The target is an SMI1/KNR4 family protein.

Target sequence: MTTAQDSDEPLQLLMGLEVSAVSFVRDYVELHFDGPVLRALSDPVGVYGGREWRFPAPGSLELMHCYIGKTVDGYELDPGRILALDFGEDRFAIPLDSDSTGDPEAVHLVGVDKSGRTSDLGAMWIW

Starting minibinder sequence: QTFPVGNPPLEEKEKLFNEVLEFFGGKGIHDLVMLFQLIFALSDTDDPKLKKRIIKWINKLIKHLKEVGISVKLVFNEKEGIYELIIKRLPQ

Computed backbone of the complex, before any changes:
Amino acid sequence: MTTAQDSDEPLQLLMGLEVSAVSFVRDYVELHFDGPVLRALSDPVGVYGGREWRFPAPGSLELMHCYIGKTVDGYELDPGRILALDFGEDRFAIPLDSDSTGDPEAVHLVGVDKSGRTSDLGAMWIW
Amino acid sequence: QTFPVGNPPLEEKEKLFNEVLEFFGGKGIHDLVMLFQLIFALSDTDDPKLKKRIIKWINKLIKHLKEVGISVKLVFNEKEGIYELIIKRLPQ
Repeated sequence: MTTAQDSDEPLQLLMGLEVSAVSFVRDYVELHFDGPVLRALSDPVGVYGGREWRFPAPGSLELMHCYIGKTVDGYELDPGRILALDFGEDRFAIPLDSDSTGDPEAVHLVGVDKSGRTSDLGAMWIW
Repeated sequence: QTFPVGNPPLEEKEKLFNEVLEFFGGKGIHDLVMLFQLIFALSDTDDPKLKKRIIKWINKLIKHLKEVGISVKLVFNEKEGIYELIIKRLPQ
């Protein structure tokens, strides 16, 4: 079910969706959208309330949880550089380059099938 | 228990995964979810560079699962041409 890394078609599935949870797991961070899940395997960065943050630097978690309840109204995929979601003036981004990760696999999109229906095992897009 | 990891229809994938989750009573759920997603992705790709990246994460998840008492072994079945996942509860 792996799609091409240069395609941004599956990110369209997140448009208009609300963040329902931010999950901090041992080696990754997830944004949950009540079905779809965007999993960050590299350390996210962003802007919230005009404040820049960088996970796991001090203060980042205080801003990262505030995305709960925010609705996606844009995205950017620059292959090999960055995957970002926009929430009005705020931004949640995941670096995709090797200099930023140390691991070439940086982002998963899961929790839906290719038709957009909720499914934990339906499809997986990897960047 | 031994679980074949081919590329079955979605309903069969979900049924199998739910059986594993029920067996462990929710223990290790984050690692098991990601593990099964990666295992099915591994079966679905022919790109050797992507396979290598997926296997690296699978091995990391296997280590984490062992810490919570879940033994996972990934075995390639050459006769059937599919991966098999062997999952056990470790003794306390």

All structures and outcomes here are computed, not measured, and may not reflect real binding.

## Trial 1

The starting binder, the initial reference, receives E14→I, H30→Y, R53→M and I54→R. The original residues contact target S119, Y28, P104/E105 and I126, respectively. The substitutions greatly decrease predicted affinity. No reliable pose emerges; lost hydrogen bonds and a charge beside hydrophobic target I126 are possible causes.

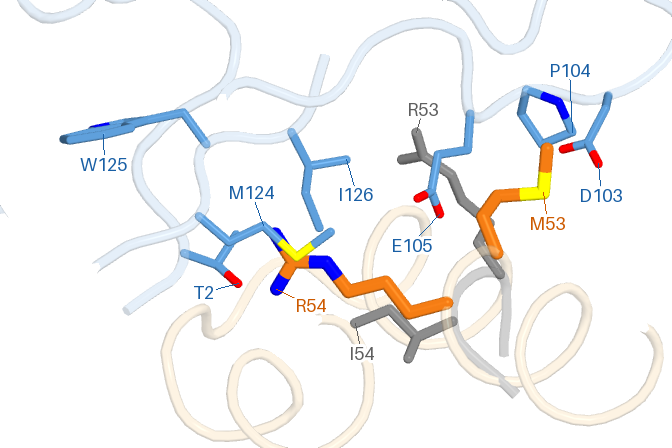
R53→M and I54→R overlaid on the reference pose, with old side chains gray, new ones orange and target residues, including P104, E105 and I126, blue. The close-ups each come from a single predicted structure, whose polar contacts are dashed; only those that persist from model to model count as bonds in the text.

## Trial 2

K13→M and E14→V replace helix 1 residues that respectively lie against target L121 and hydrogen-bond to target S119. Carrying both, the binder is predicted to be far weaker than the reference. Its placement is uncertain, but valine cannot supply glutamate's side-chain hydrogen bond, which may contribute.

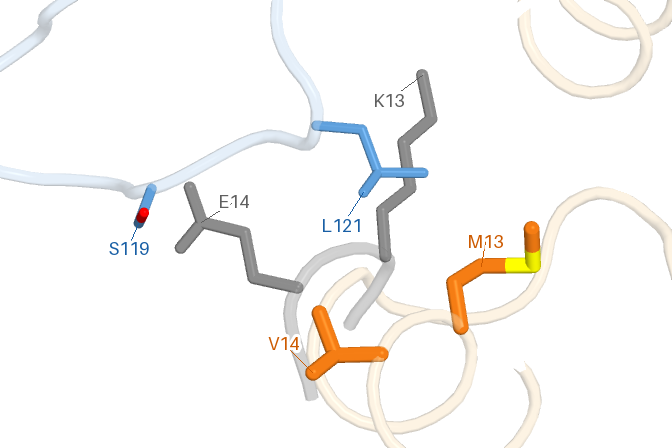
K13→M and E14→V near target S119 and L121.

## Trial 3

V33→K changes a helix 2 residue without stable contacts, and W57→R a helix 3 residue resting on target D27 and L41. The pair makes modelled binding stronger, and this variant becomes the reference. Binder K33 forms a salt bridge with target D120, while R57 bridges to target D103 and E105 and still meets L41. Both probably complement acidic loops, although their contributions cannot be separated.

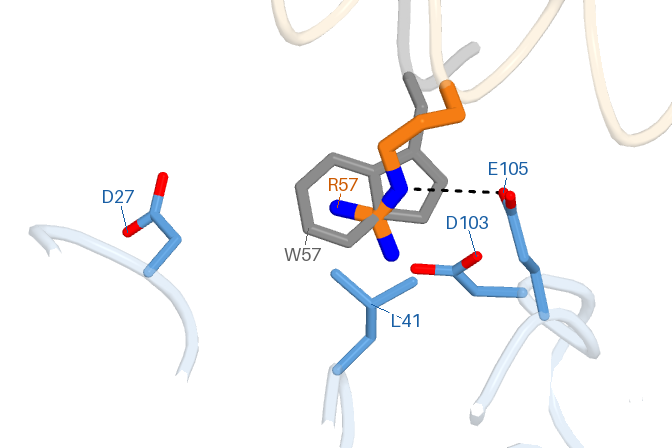
W57→R among target D27, L41, D103 and E105.

## Trial 4

K13→R alters a contact with target L121, and G28→R a loop position with no steady partner. Predicted affinity is essentially unchanged, and neither is kept. Binder R13 adds a hydrogen bond to the target L121 backbone, but R28 approaches the like-charged target R26, and binder H64 loses its hydrogen bond to target D27. These effects may cancel.

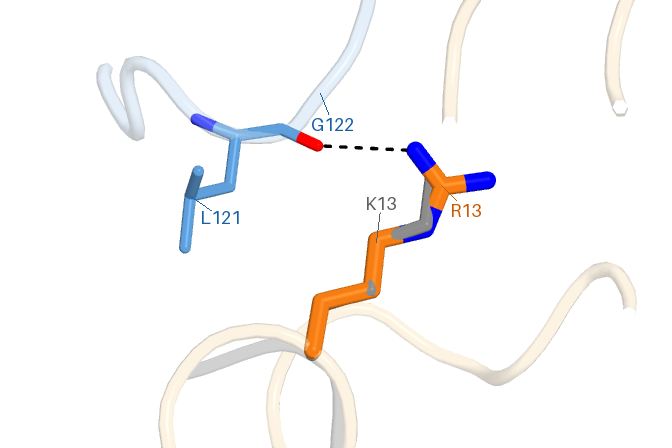
K13→R beside target L121 and G122.

## Trial 5

The substitutions are K33→L, A41→G, R53→P and E67→Q. Binder K33 and E67 form salt bridges with target D120 and R26, A41 grazes target M124, and R53 hydrogen-bonds to the target P104 backbone. The variant is expected to bind far more weakly than the reference. It has no dependable pose. Removing two salt bridges while placing glycine and proline in helices plausibly harms both recognition and folding.

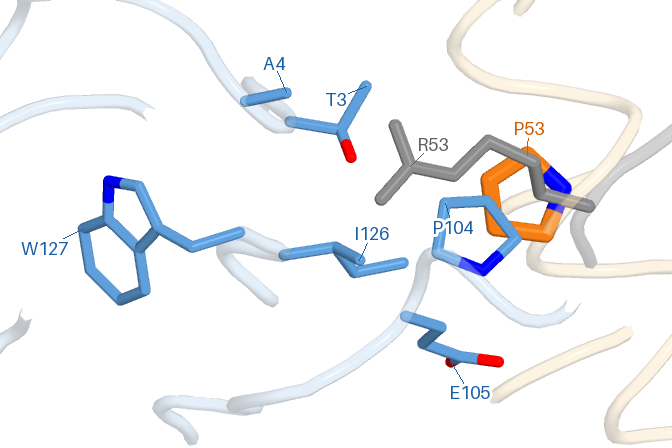
R53→P overlaid on the reference pose near target P104, E105 and W127.

## Trial 6

R53→P and R57→A remove arginines that contact target P104 and target L41, D103 and E105, respectively. Together they make predicted binding weaker. Both replacements only brush the loop around target E105, and binder L50 leaves target I126. Short, neutral side chains probably lack the reach and charge this loop favors.

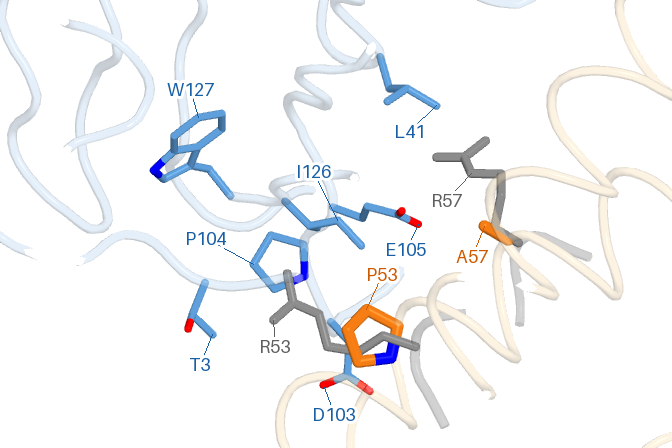
R53→P and R57→A facing target L41, D103, P104 and E105.

## Trial 7

This trial combines F36→H, R53→K, E67→D and V68→I. Binder F36 and V68 skim target L121 and R26, while R53 bonds to the target P104 backbone and E67 pairs with target R26. Computed affinity falls sharply. Lysine keeps the packing but not the hydrogen bond, aspartate loses the salt bridge, and helix 1 loses contacts with target S119. Conserving charge may be insufficient when reach and geometry change.

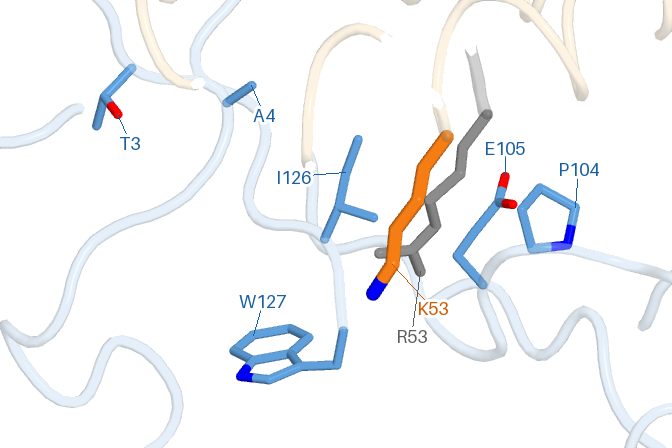
R53→K near target P104, E105 and W127.

## Trial 8

K13→V and H30→Y replace residues lying against target L121 and V25. With these substitutions, the binder is predicted to be weaker than the reference. Both positions keep their partners, but binder K33 loses its packing and its salt bridge to target D120. This indirect loss may outweigh new packing elsewhere on helix 2.

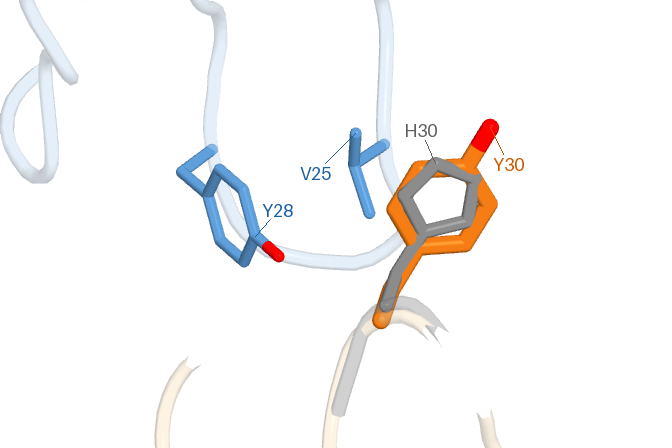
H30→Y beside target V25 and Y28.

## Trial 9

E11→W changes a residue with no lasting contact, and F17→Y one that meets target L121. The pair makes modelled binding little different and is not retained. Binder W11 remains unengaged and Y17 preserves the packing, suggesting room for the added hydroxyl.

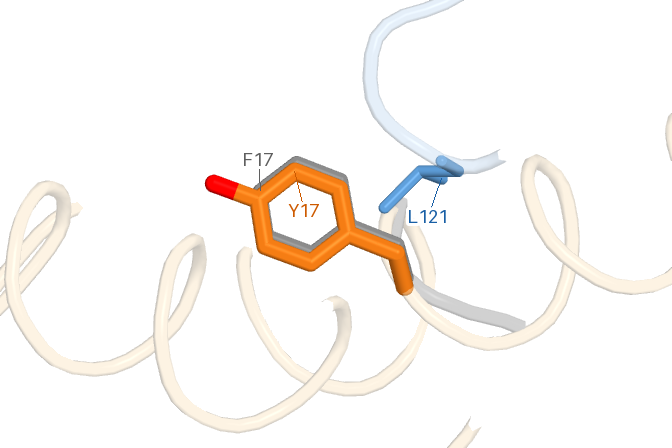
F17→Y beside target L121.

## Trial 10

The binder receives T2→I, K13→R, S43→N and H64→Q. Its T2 and S43 have no stable partners, K13 touches target L121, and H64 hydrogen-bonds to target D27. The substitutions greatly increase predicted affinity, and all four enter the reference.

Binder R13 adds a hydrogen bond to the target L121 backbone, and Q64 maintains the bond to target D27. Binder D31 and F40 also regain contacts with target R26 and L121. These gains may act together, but no substitution is isolated, and K13→R brings no net benefit alongside G28→R in trial 4.

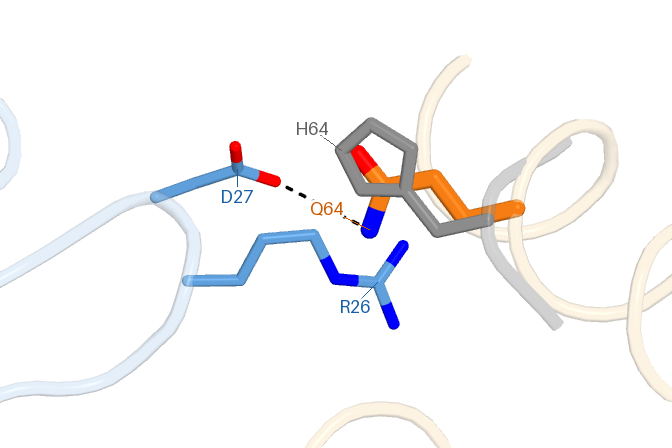
H64→Q near target R26 and D27.

## Trial 11

L10→V and F17→A alter light contacts around target L121, while K33→G and R57→Y replace the salt-bridge partners of target D120 and E105. The resulting binder is expected to be much weaker than the reference. No pose can be trusted, though losing both positive charges is a plausible cause.

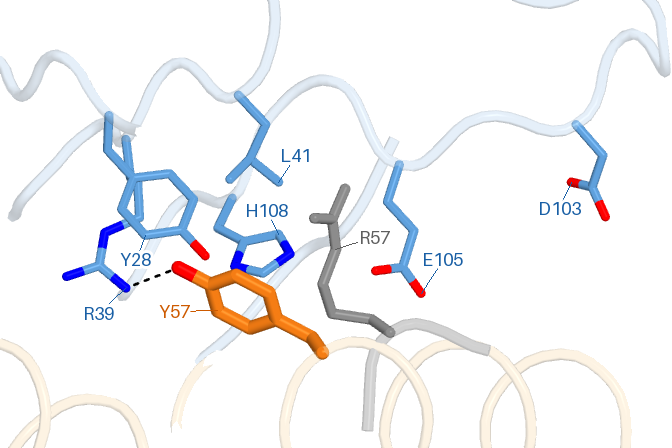
R57→Y near target L41, D103 and E105.

## Trial 12

E14→D, D31→N, L38→F and R57→F affect residues whose main partners are target S119, R26, M124 and E105, respectively. They make predicted binding much weaker. Binder D14 keeps its hydrogen bond, F38 additionally reaches target H108, and F57 rests on target L41. The salt bridges from binder positions 31 and 57 disappear, however, and aromatic packing apparently does not compensate.

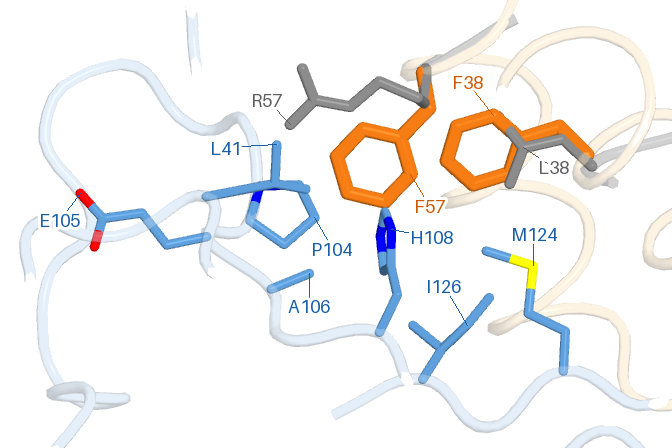
R57→F and L38→F among target L41, E105, H108 and M124.

## Trial 13

L10→S and F36→H change residues that graze target L121, H30→N one lying on target V25, and R57→M one paired with target E105. Modelled affinity decreases markedly. Binder N30 keeps its contact, and M57 lies against target P104 and E105 but cannot form a salt bridge. Binder R13 also loses its hydrogen bond. A new bridge from binder K60 to target D103 seems insufficient to offset these losses.

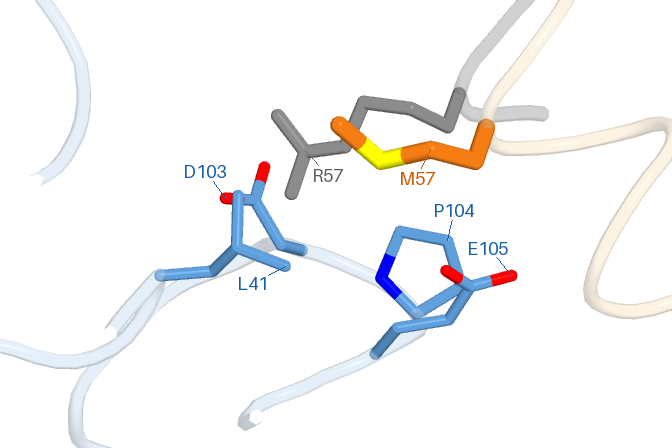
R57→M near target L41, P104 and E105.

## Trial 14

H30→Y, F40→S, L50→Q and K56→Y replace residues packed against target V25, L121, I126 and P104, respectively. Carrying them, the binder is predicted to fall far below the reference in affinity. Binder Y30 makes only glancing contacts, S40 disengages, Q50 trades packing for a hydrogen bond to the target I126 backbone, and Y56 adds contact with target D103. Reduced hydrophobic packing is a likely explanation.

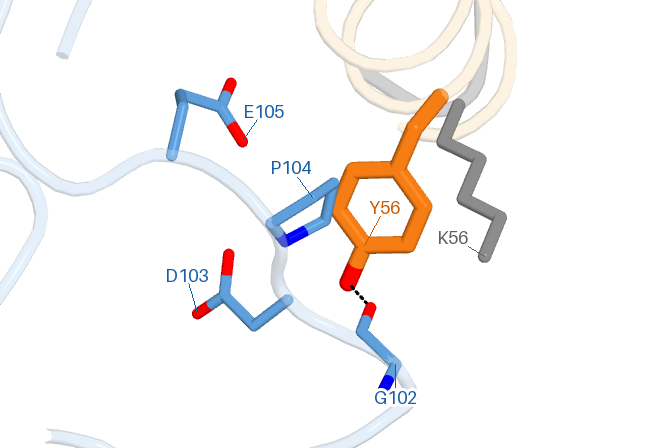
K56→Y beside target D103 and P104.

## Trial 15

The substitutions are R13→N, E14→M, K33→L and F40→L. Binder R13 and E14 hydrogen-bond to target L121 and S119, K33 pairs with target D120, and F40 touches target L121. The set makes computed binding far weaker. All four replacements touch target L121, L33 only faintly, but both hydrogen bonds and the salt bridge vanish. This loop appears to need polar partners as well as packing.

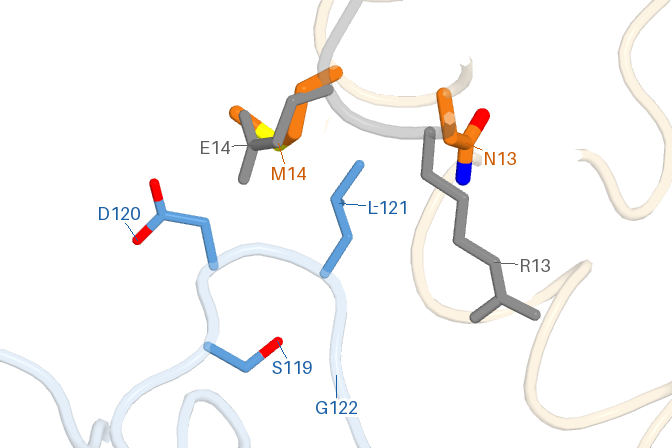
E14→M and R13→N along target S119, D120 and L121.

## Trial 16

K33→A and R57→N replace the residues bridging to target D120 and E105. Predicted affinity drops steeply, and the complex has no reliable pose. Because nothing else is substituted, the result supports the joint importance of these two long, positive side chains.

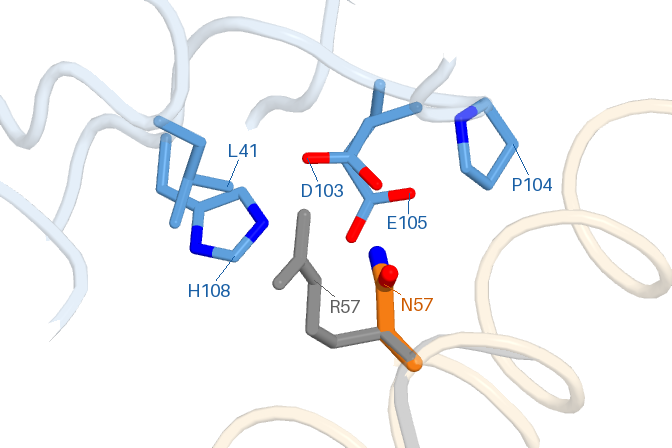
R57→N overlaid on the reference pose near target L41, D103 and E105.

## Trial 17

F40→Q changes a contact with target L121, while R53→A, K56→Y and R57→G change residues facing target P104 and E105. The variant is expected to bind much more weakly than the reference. Binder A53 and Y56 still meet target P104, but Q40 makes only faint contacts and G57 no stable ones. Loss of the arginines' hydrogen bonds and salt bridge probably contributes, and glycine may loosen helix 3.

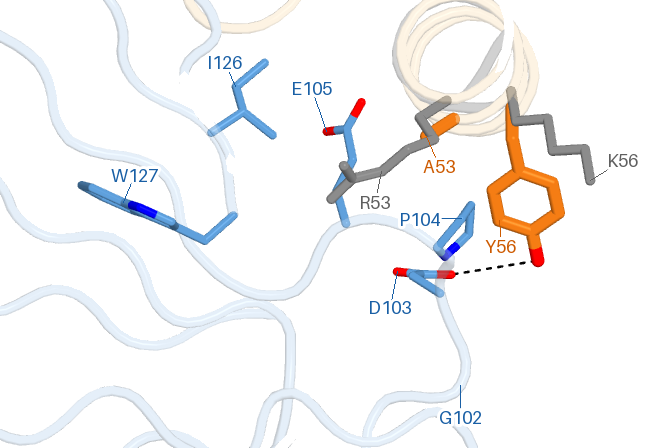
R53→A and K56→Y near target P104, E105 and W127.

## Final design and target preferences

The best design by predicted binding comes from trial 10 and far surpasses the start. It carries T2→I, K13→R, V33→K, S43→N, W57→R and H64→Q.

Final sequence: QIFPVGNPPLEEREKLFNEVLEFFGGKGIHDLKMLFQLIFALNDTDDPKLKKRIIKRINKLIKQLKEVGISVKLVFNEKEGIYELIIKRLPQ

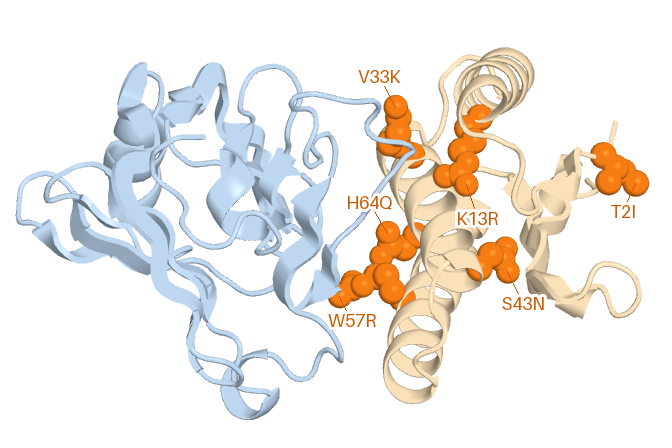
The final complex, with the target pale blue, the binder pale orange and substituted side chains as orange spheres.

The predictions favor long, positive side chains opposite the target's acidic loops: binder K33 for target D120, and binder R57 for target E105. They also favor hydrogen bonds from binder R53 to the target P104 and W127 backbone, and from binder R13 and E14 to target L121 and S119. Target R26 takes acidic partners, binder D31 and E67, while target D27 accepts the neutral, polar binder Q64.

Between these polar sites, binder M34, Q37, L38 and A41 cover the surface around target R39, H108 and M124. Hydrophobic residues appear to suit binder position 40, against target L121, and positions 50 and 54, against target I126.

The predictions disfavor neutralizing the salt bridges, shortening side chains that reach polar partners, making hydrophobic contacts polar, and placing glycine or proline in the interface helices. Every trial combines substitutions, so each single-position preference remains an inference.